Target, a DUF1876 domain-containing protein: MIATEEWSVTIYIDEREDRTHAEARLHRQHQPEVRANGLARRNPQDSNVPRIGAELAASRALSQLAHQLLDDSIADVEQATGEPAYFHG

Starting binder, a 120-residue nanobody (VHH): EVQLVESGGGLVQAGGSLRLSCAASGFTISDYGKYWYRQAPGKEREWVAAITLSGRILYADSVKGRFTISRDNSKNTVYLQMNSLKPEDTAVYYCNVKKWTLGLTLTQYWGQGTQVTVSS

The site lay along an acidic helical face of the target, from Gln64 to Gln79, and continued into the loop beyond it. The nanobody's CDR2 met the helix around Asp72, CDR1 faced Asp71, and CDR3 lay near His67 and Leu70, while framework residues covered Glu78 and Pro84. Residues are numbered sequentially along each chain, not by an antibody scheme. All structures and binding effects described here were predicted by computation, and none is an experimental result.

## Round 1: T52I

Thr52, in the binder's CDR2, hydrogen-bonded to the target's Asp72 and rested against it. With T52I, the design ranked worse than the starting nanobody. No reliable pose emerged, but isoleucine lacks threonine's hydroxyl, so the carboxylate probably lost a polar partner.

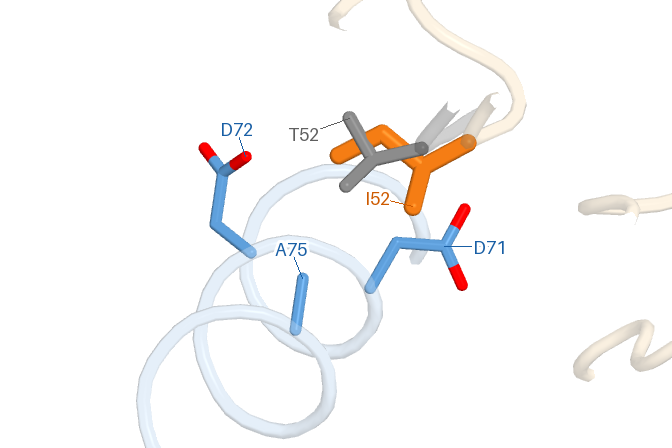
T52I near the target's Asp71, Asp72 and Ala75, with the old side chain in gray, the new one in orange and target residues in blue. In every panel, a dashed line is a polar contact in that particular model; some don't hold up in repeat predictions, and the text doesn't count them.

## Round 2: S54P

S54P replaced a CDR2 serine that touched the target's Gln68 and hydrogen-bonded to Asp72. The mutation was predicted to diminish binding sharply. The binder could not be placed with confidence. Proline has neither a hydroxyl nor a backbone NH to offer Asp72, and its ring may also have strained the loop.

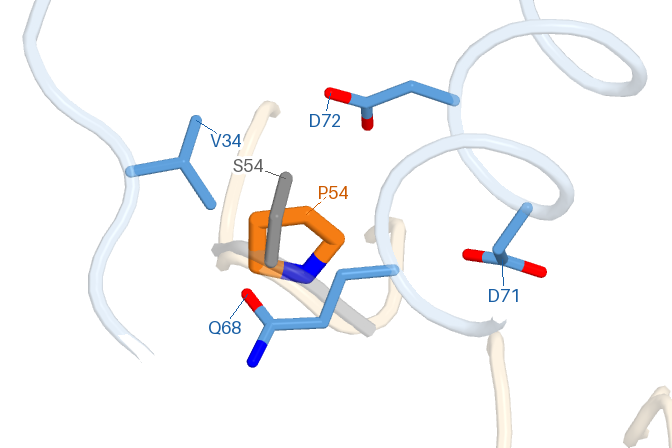
S54P beside the target's Val34, Gln68, Asp71 and Asp72.

## Round 3: L53F

The binder's Leu53 lay against His67, Gln68 and Asp71 of the helix, and its backbone hydrogen-bonded to Asp71. L53F ranked far worse. The resulting pose was too uncertain to interpret, although a rigid aromatic ring may have fitted poorly into the space that leucine filled.

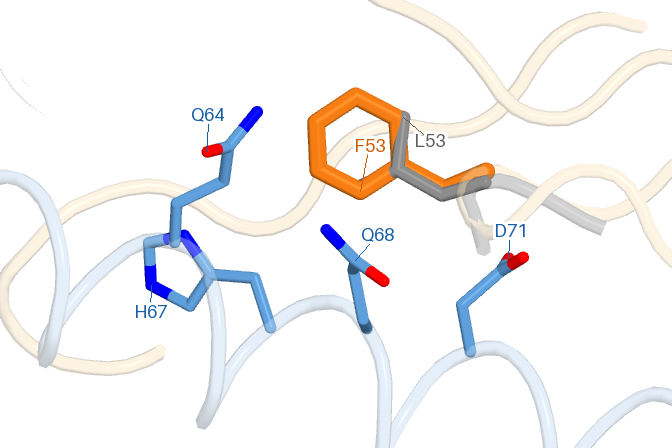
L53F with the target's Gln64, His67, Gln68 and Asp71.

## Round 4: L53Q+Y59H

L53Q+Y59H changed the same leucine together with CDR2's Tyr59, whose backbone hydrogen-bonded to the target's Gln79. The pair ranked worse than the starting design. Gln53 kept the contacts with Gln68 and Asp71 but lost His67, and His59 only grazed Gln79. The binder's Tyr35 also lost its bond to the Asp71 backbone. These losses plausibly explained the decline, though neither mutation could be blamed individually.

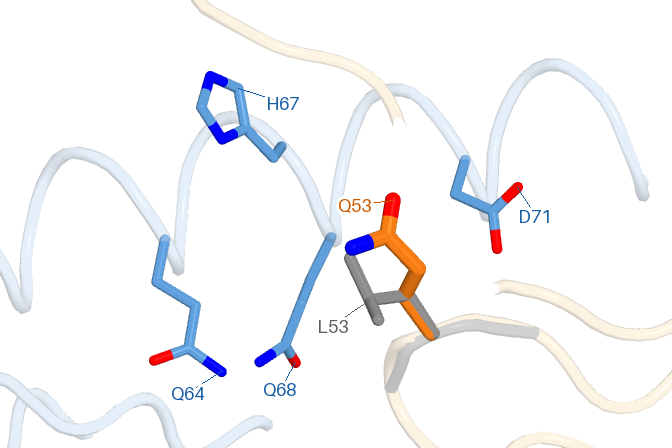
L53Q with the target's Gln64, His67, Gln68 and Asp71.

## Round 5: K34N

Lys34, in CDR1, had no consistent contact with the target. K34N was predicted to boost binding, and this variant became the best design so far. Asn34 made no steady contact either, but the binder's Lys98 gained a salt bridge to the target's Glu78, while Trp100 in CDR3 lost its backbone hydrogen bond to His67. The benefit was probably indirect, perhaps arising from a shift in neighbouring side chains or loops.

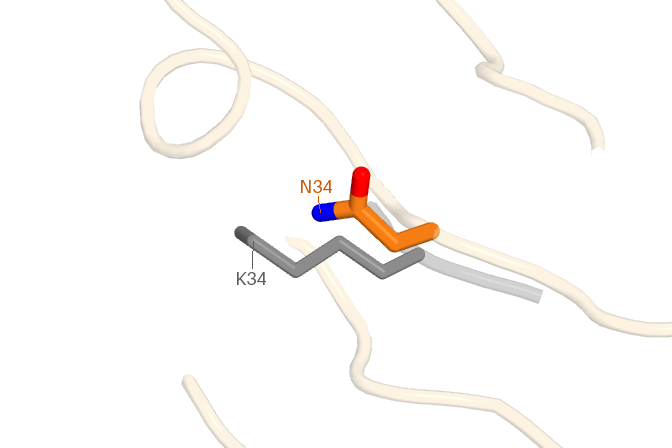
K34N, with no target residue close enough to be drawn.

## Round 6: R56I

On the K34N background, R56I replaced a CDR2 arginine that formed a salt bridge with the target's Asp76. Predicted binding diminished greatly. No dependable pose was obtained. The likeliest reason was the loss of the charge pair, since a short hydrocarbon side chain cannot compensate an aspartate.

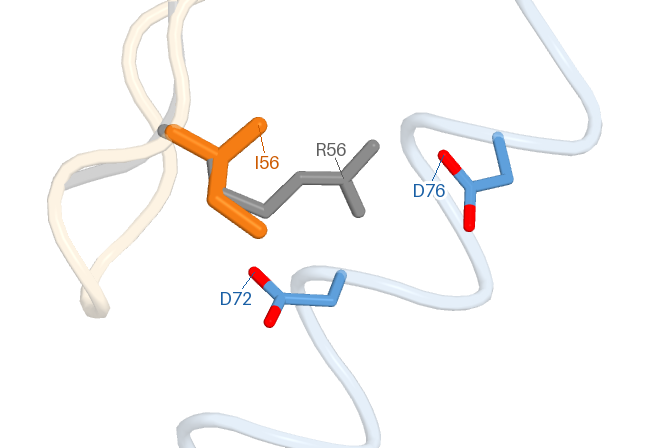
R56I near the target's Asp72 and Asp76.

## Round 7: Y35R+L104S

Tyr35 of CDR1 hydrogen-bonded to both the side chain and backbone of the target's Asp71 and lay against Asp71 and Ala75, while Leu104 of CDR3 rested on Leu70. Y35R+L104S ranked better and joined K34N in the best design so far. Arg35 kept the bond to the Asp71 backbone and formed salt bridges with Asp71 and Glu78, as the binder's Lys98 lost its own bridge to Glu78. Ser104 scarcely reached Leu70. A positive group between two carboxylates offered a plausible explanation, although the two mutations were not tested separately.

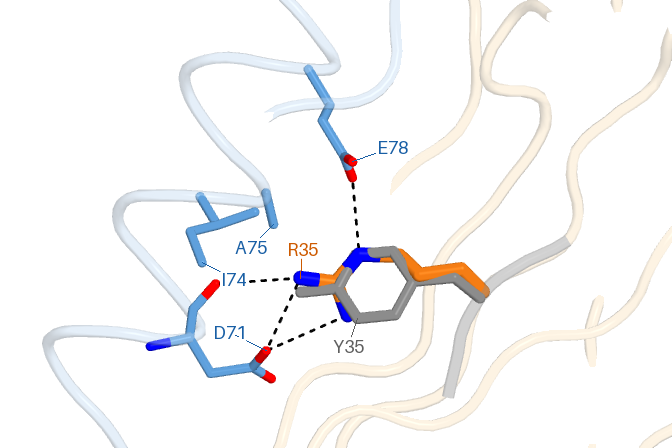
Y35R among the target's Asp71, Ile74, Ala75 and Glu78.

## Round 8: L58S+S104G

L58S+S104G shortened CDR2's Leu58, which covered the target's Ala75 and Gln79, and removed the serine side chain that brushed Leu70. The ranking was essentially unchanged, and the pair was not retained. Ser58 and Gly104 made only glancing contacts. However, the binder's Thr52 now touched Asp71, and Arg56 lay against Asp72 and hydrogen-bonded to its backbone, which may have offset the lost packing.

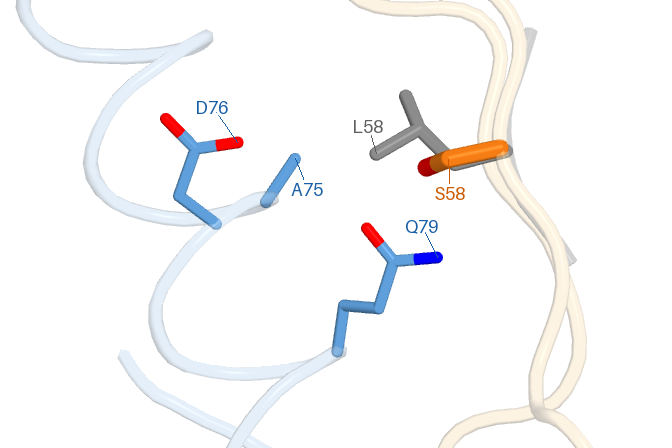
L58S near the target's Ala75, Asp76 and Gln79.

## Round 9: S54G+L58I

S54G+L58I altered the binder's Ser54, a partner of Gln68 and Asp72, and Leu58, which lay over Ala75 and Gln79. Together they were predicted to diminish binding. Ile58 preserved both of leucine's contacts, whereas Gly54 lost the Asp72 hydrogen bond and hardly met Gln68. The binder's Thr52 also stopped packing against Asp72, and Tyr59 lost its bond to Gln79. A looser hold on Asp72 was a likely cause, but a contribution from L58I could not be excluded.

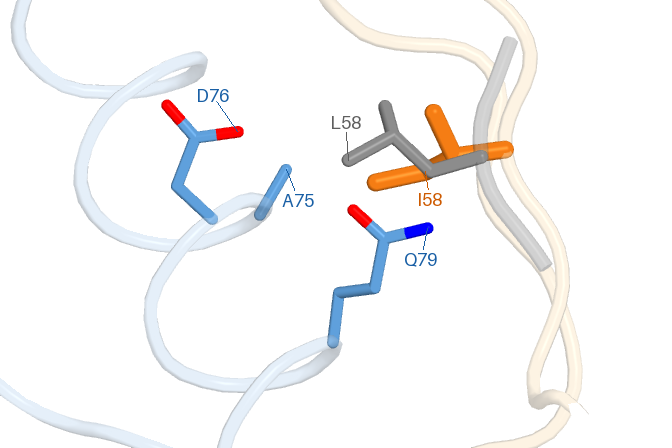
L58I near the target's Ala75, Asp76 and Gln79.

## Round 10: Y59G+L106I

The binder's Tyr59 bonded to Gln79 through its backbone, and Leu106 in CDR3 lightly touched the target's Ile74 and Tyr86. Y59G+L106I ranked about level with the best design so far and was set aside. Gly59 retained only a slight contact with Gln79, and Ile106 had no steady partner. Both positions therefore seemed peripheral.

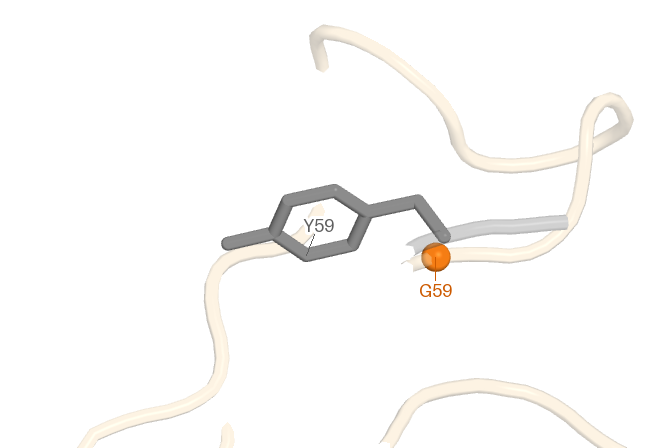
Y59G, with no target residue near enough to be shown.

## Round 11: L53I+L58T

L53I+L58T introduced β-branched residues at two CDR2 leucines, one against the target's His67, Gln68 and Asp71 and the other against Ala75 and Gln79. This combination ranked worse. Ile53 lost His67, as Gln53 had, while Thr58 lost Ala75 and the binder's Tyr59 lost its bond to Gln79. Because serine had been tolerated at position 58 in round 8, position 53 was the likelier source, though the pairing left this open.

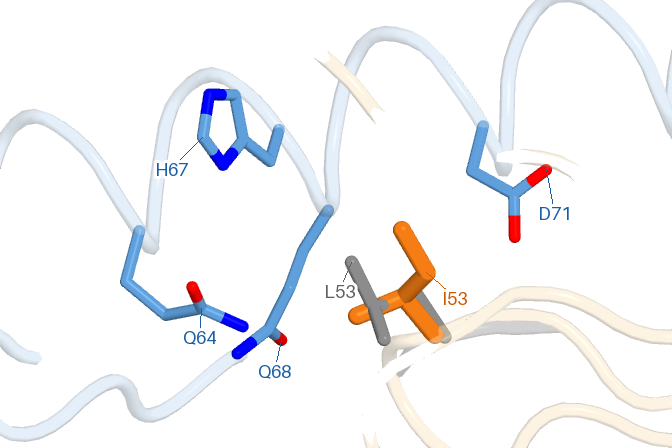
L53I with the target's Gln64, His67, Gln68 and Asp71.

## Round 12: S54Y

S54Y put a larger hydroxyl-bearing residue in place of the CDR2 serine that touched Gln68 and bonded to Asp72. A large drop in binding was predicted. Yet Tyr54 still hydrogen-bonded to Asp72 and packed against it, Gln68 and Val34 of a target strand, while the binder's Ser104 gained contact with Gly89. The contacts did not explain the result, although the ring may have crowded a position suited to a small residue.

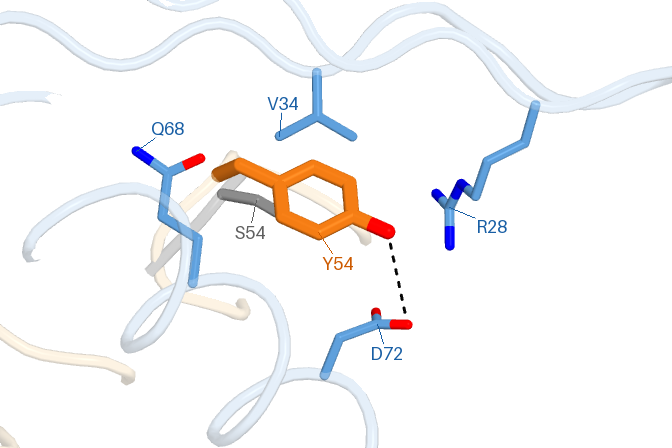
S54Y among the target's Arg28, Val34, Gln68 and Asp72.

## Round 13: T52Y+L53N

T52Y+L53N changed adjacent CDR2 residues, the threonine bonded to the target's Asp72 and the leucine spanning His67, Gln68 and Asp71. The variant ranked far worse than the best design so far. Its position on the target was unresolved. Added bulk at 52, lost hydrophobic surface at 53, or both could have unseated the loop.

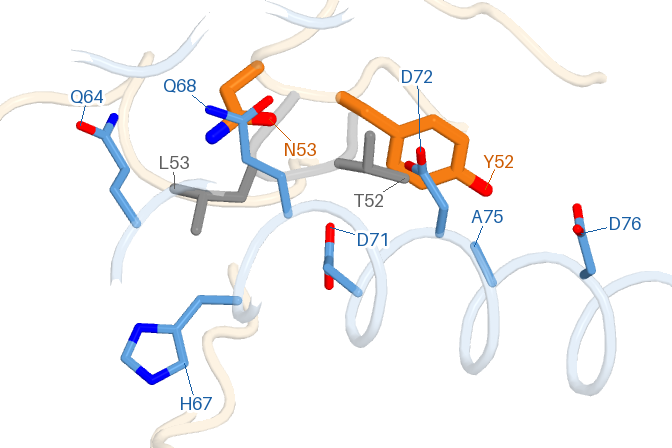
T52Y+L53N along the target helix, including His67, Gln68, Asp71 and Asp72.

## Round 14: G103L

Gly103, in CDR3, made no persistent contact with the target. G103L had no appreciable effect on predicted binding and was not kept. Leu103 found no partner either, suggesting that the added side chain lay clear of the interface.

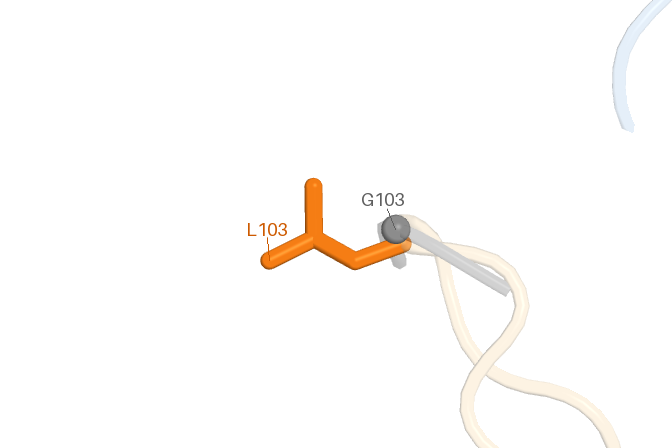
G103L, with no target residue within drawing range.

## Round 15: T101D

CDR3's Thr101 hydrogen-bonded through its backbone to the target's His67. With T101D the ranking held steady, so threonine stayed. Asp101 made the same bond, and the change was probably tolerated because this interaction did not use the side chain.

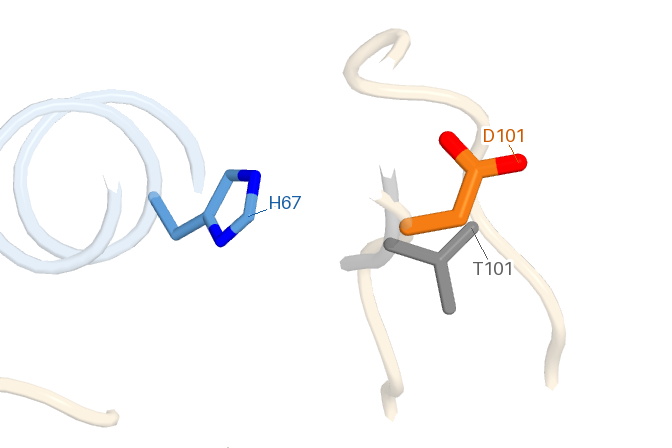
T101D beside the target's His67.

## Round 16: G103E

G103E placed a negative charge at the binder's Gly103, which lacked any steady target contact. The variant ranked much the same and was not carried forward. Glu103 also stayed out of contact, presumably too far from the target's acidic residues to be repelled.

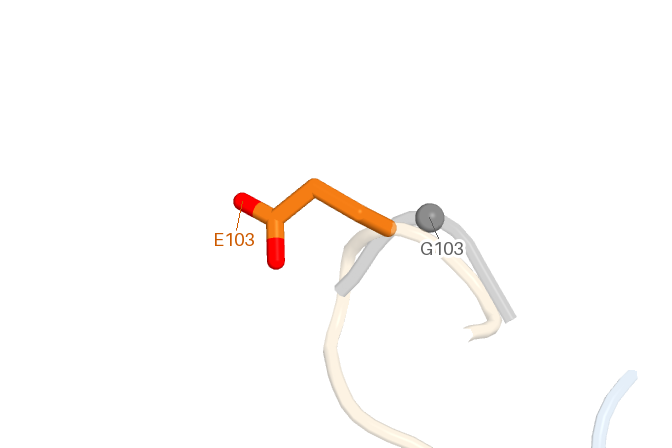
G103E, with no target residue close enough to appear.

## Round 17: Q108F

Gln108, late in CDR3, had no regular partner on the target. Predicted binding was virtually unaltered by Q108F, and glutamine was retained. Phe108 made no lasting contact, so its ring apparently added no useful packing.

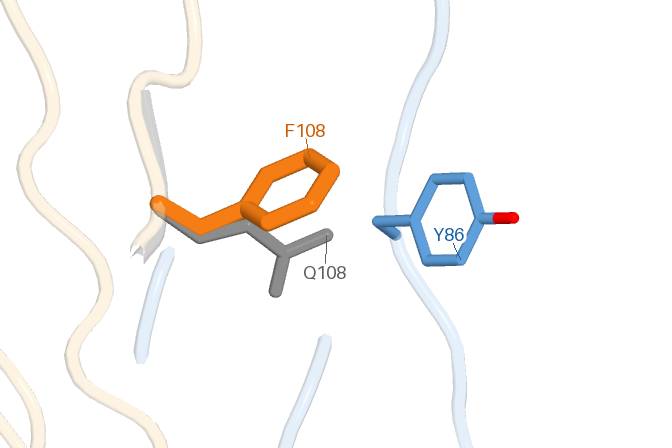
Q108F and the target's Tyr86.

## Round 18: R35Y+S54P

R35Y+S54P restored tyrosine in place of the CDR1 arginine bridging Asp71 and Glu78, and replaced the CDR2 serine that touched Gln68 and bonded to Asp72. The design ranked far worse. Tyr35 recovered its earlier contacts with Asp71 and Ala75, but the salt bridges were gone. Pro54 lay against Gln68 and Asp72 without a hydrogen bond. Since S54P alone had been very damaging in round 2, this result could not establish the value of Arg35.

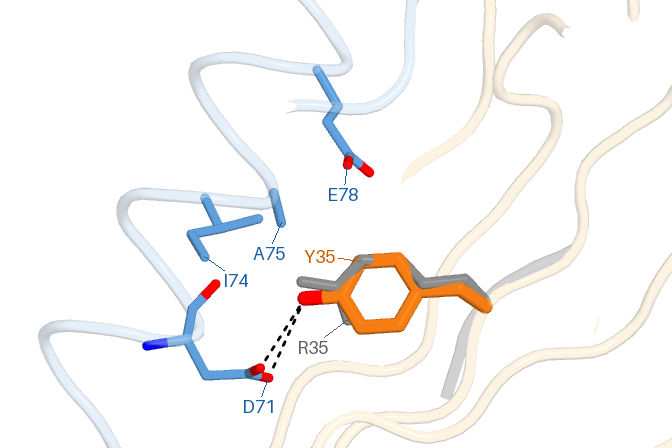
R35Y among the target's Asp71, Ile74, Ala75 and Glu78.

## Round 19: W100R

CDR3's Trp100 covered the target's His67, Leu70, Asp71 and Ile74. W100R ranked on a par with the best design so far and was not adopted. Arg100 instead met Phe87 and His88, hydrogen-bonding to the Phe87 backbone. The binder's Thr101 gained packing against His67, while Leu102 touched Ala66 and formed a backbone bond to His67. The loop seemed to have traded one set of contacts for another of similar worth.

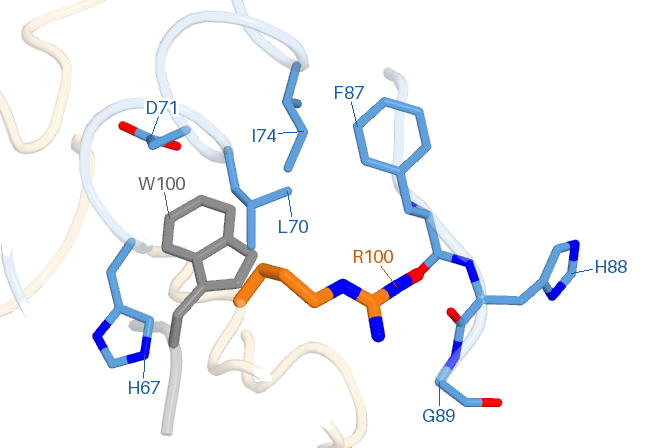
W100R with the target's His67, Leu70, Asp71, Ile74, Phe87 and His88.

## The resulting design and what the target favored

The best design overall, from round 7, carried K34N+Y35R+L104S. It ranked far better than the starting nanobody, and its interface was predicted with moderate confidence.

Its sequence was: EVQLVESGGGLVQAGGSLRLSCAASGFTISDYGNRWYRQAPGKEREWVAAITLSGRILYADSVKGRFTISRDNSKNTVYLQMNSLKPEDTAVYYCNVKKWTLGSTLTQYWGQGTQVTVSS

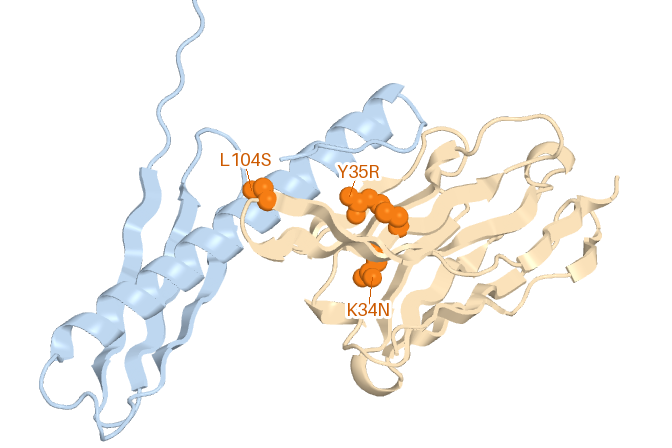
The whole complex, with the target in pale blue, the binder in pale orange and the side chains that differ from the start as orange spheres.

The predictions favored a binder that met the helix's acidic residues with positive charges and small hydrogen-bond donors. Arg56 paired with the target's Asp76, while Thr52 and Ser54 both bonded to Asp72. Arg35 bridged Asp71 and Glu78, although its benefit was seen only alongside L104S. Leucine was preferred at 53, where it reached His67 as glutamine and isoleucine did not. Asparagine was favored over lysine at 34, apparently indirectly. The framework's Tyr37, Arg45 and Trp47 completed the interface around Glu78 to Pro84, but were never varied.

CDR3 was more permissive. Position 100 accepted either tryptophan against the helix or arginine reaching toward Phe87, and position 101 bonded through its backbone. Substitutions at 103, 106 and 108 brought no gain, and small residues at 58 and 59 were tolerated in the pairs tested. The predictions argued chiefly against disturbing the heart of CDR2: isoleucine in place of Thr52 or Arg56, aromatic bulk at positions 52 to 54, and proline at 54.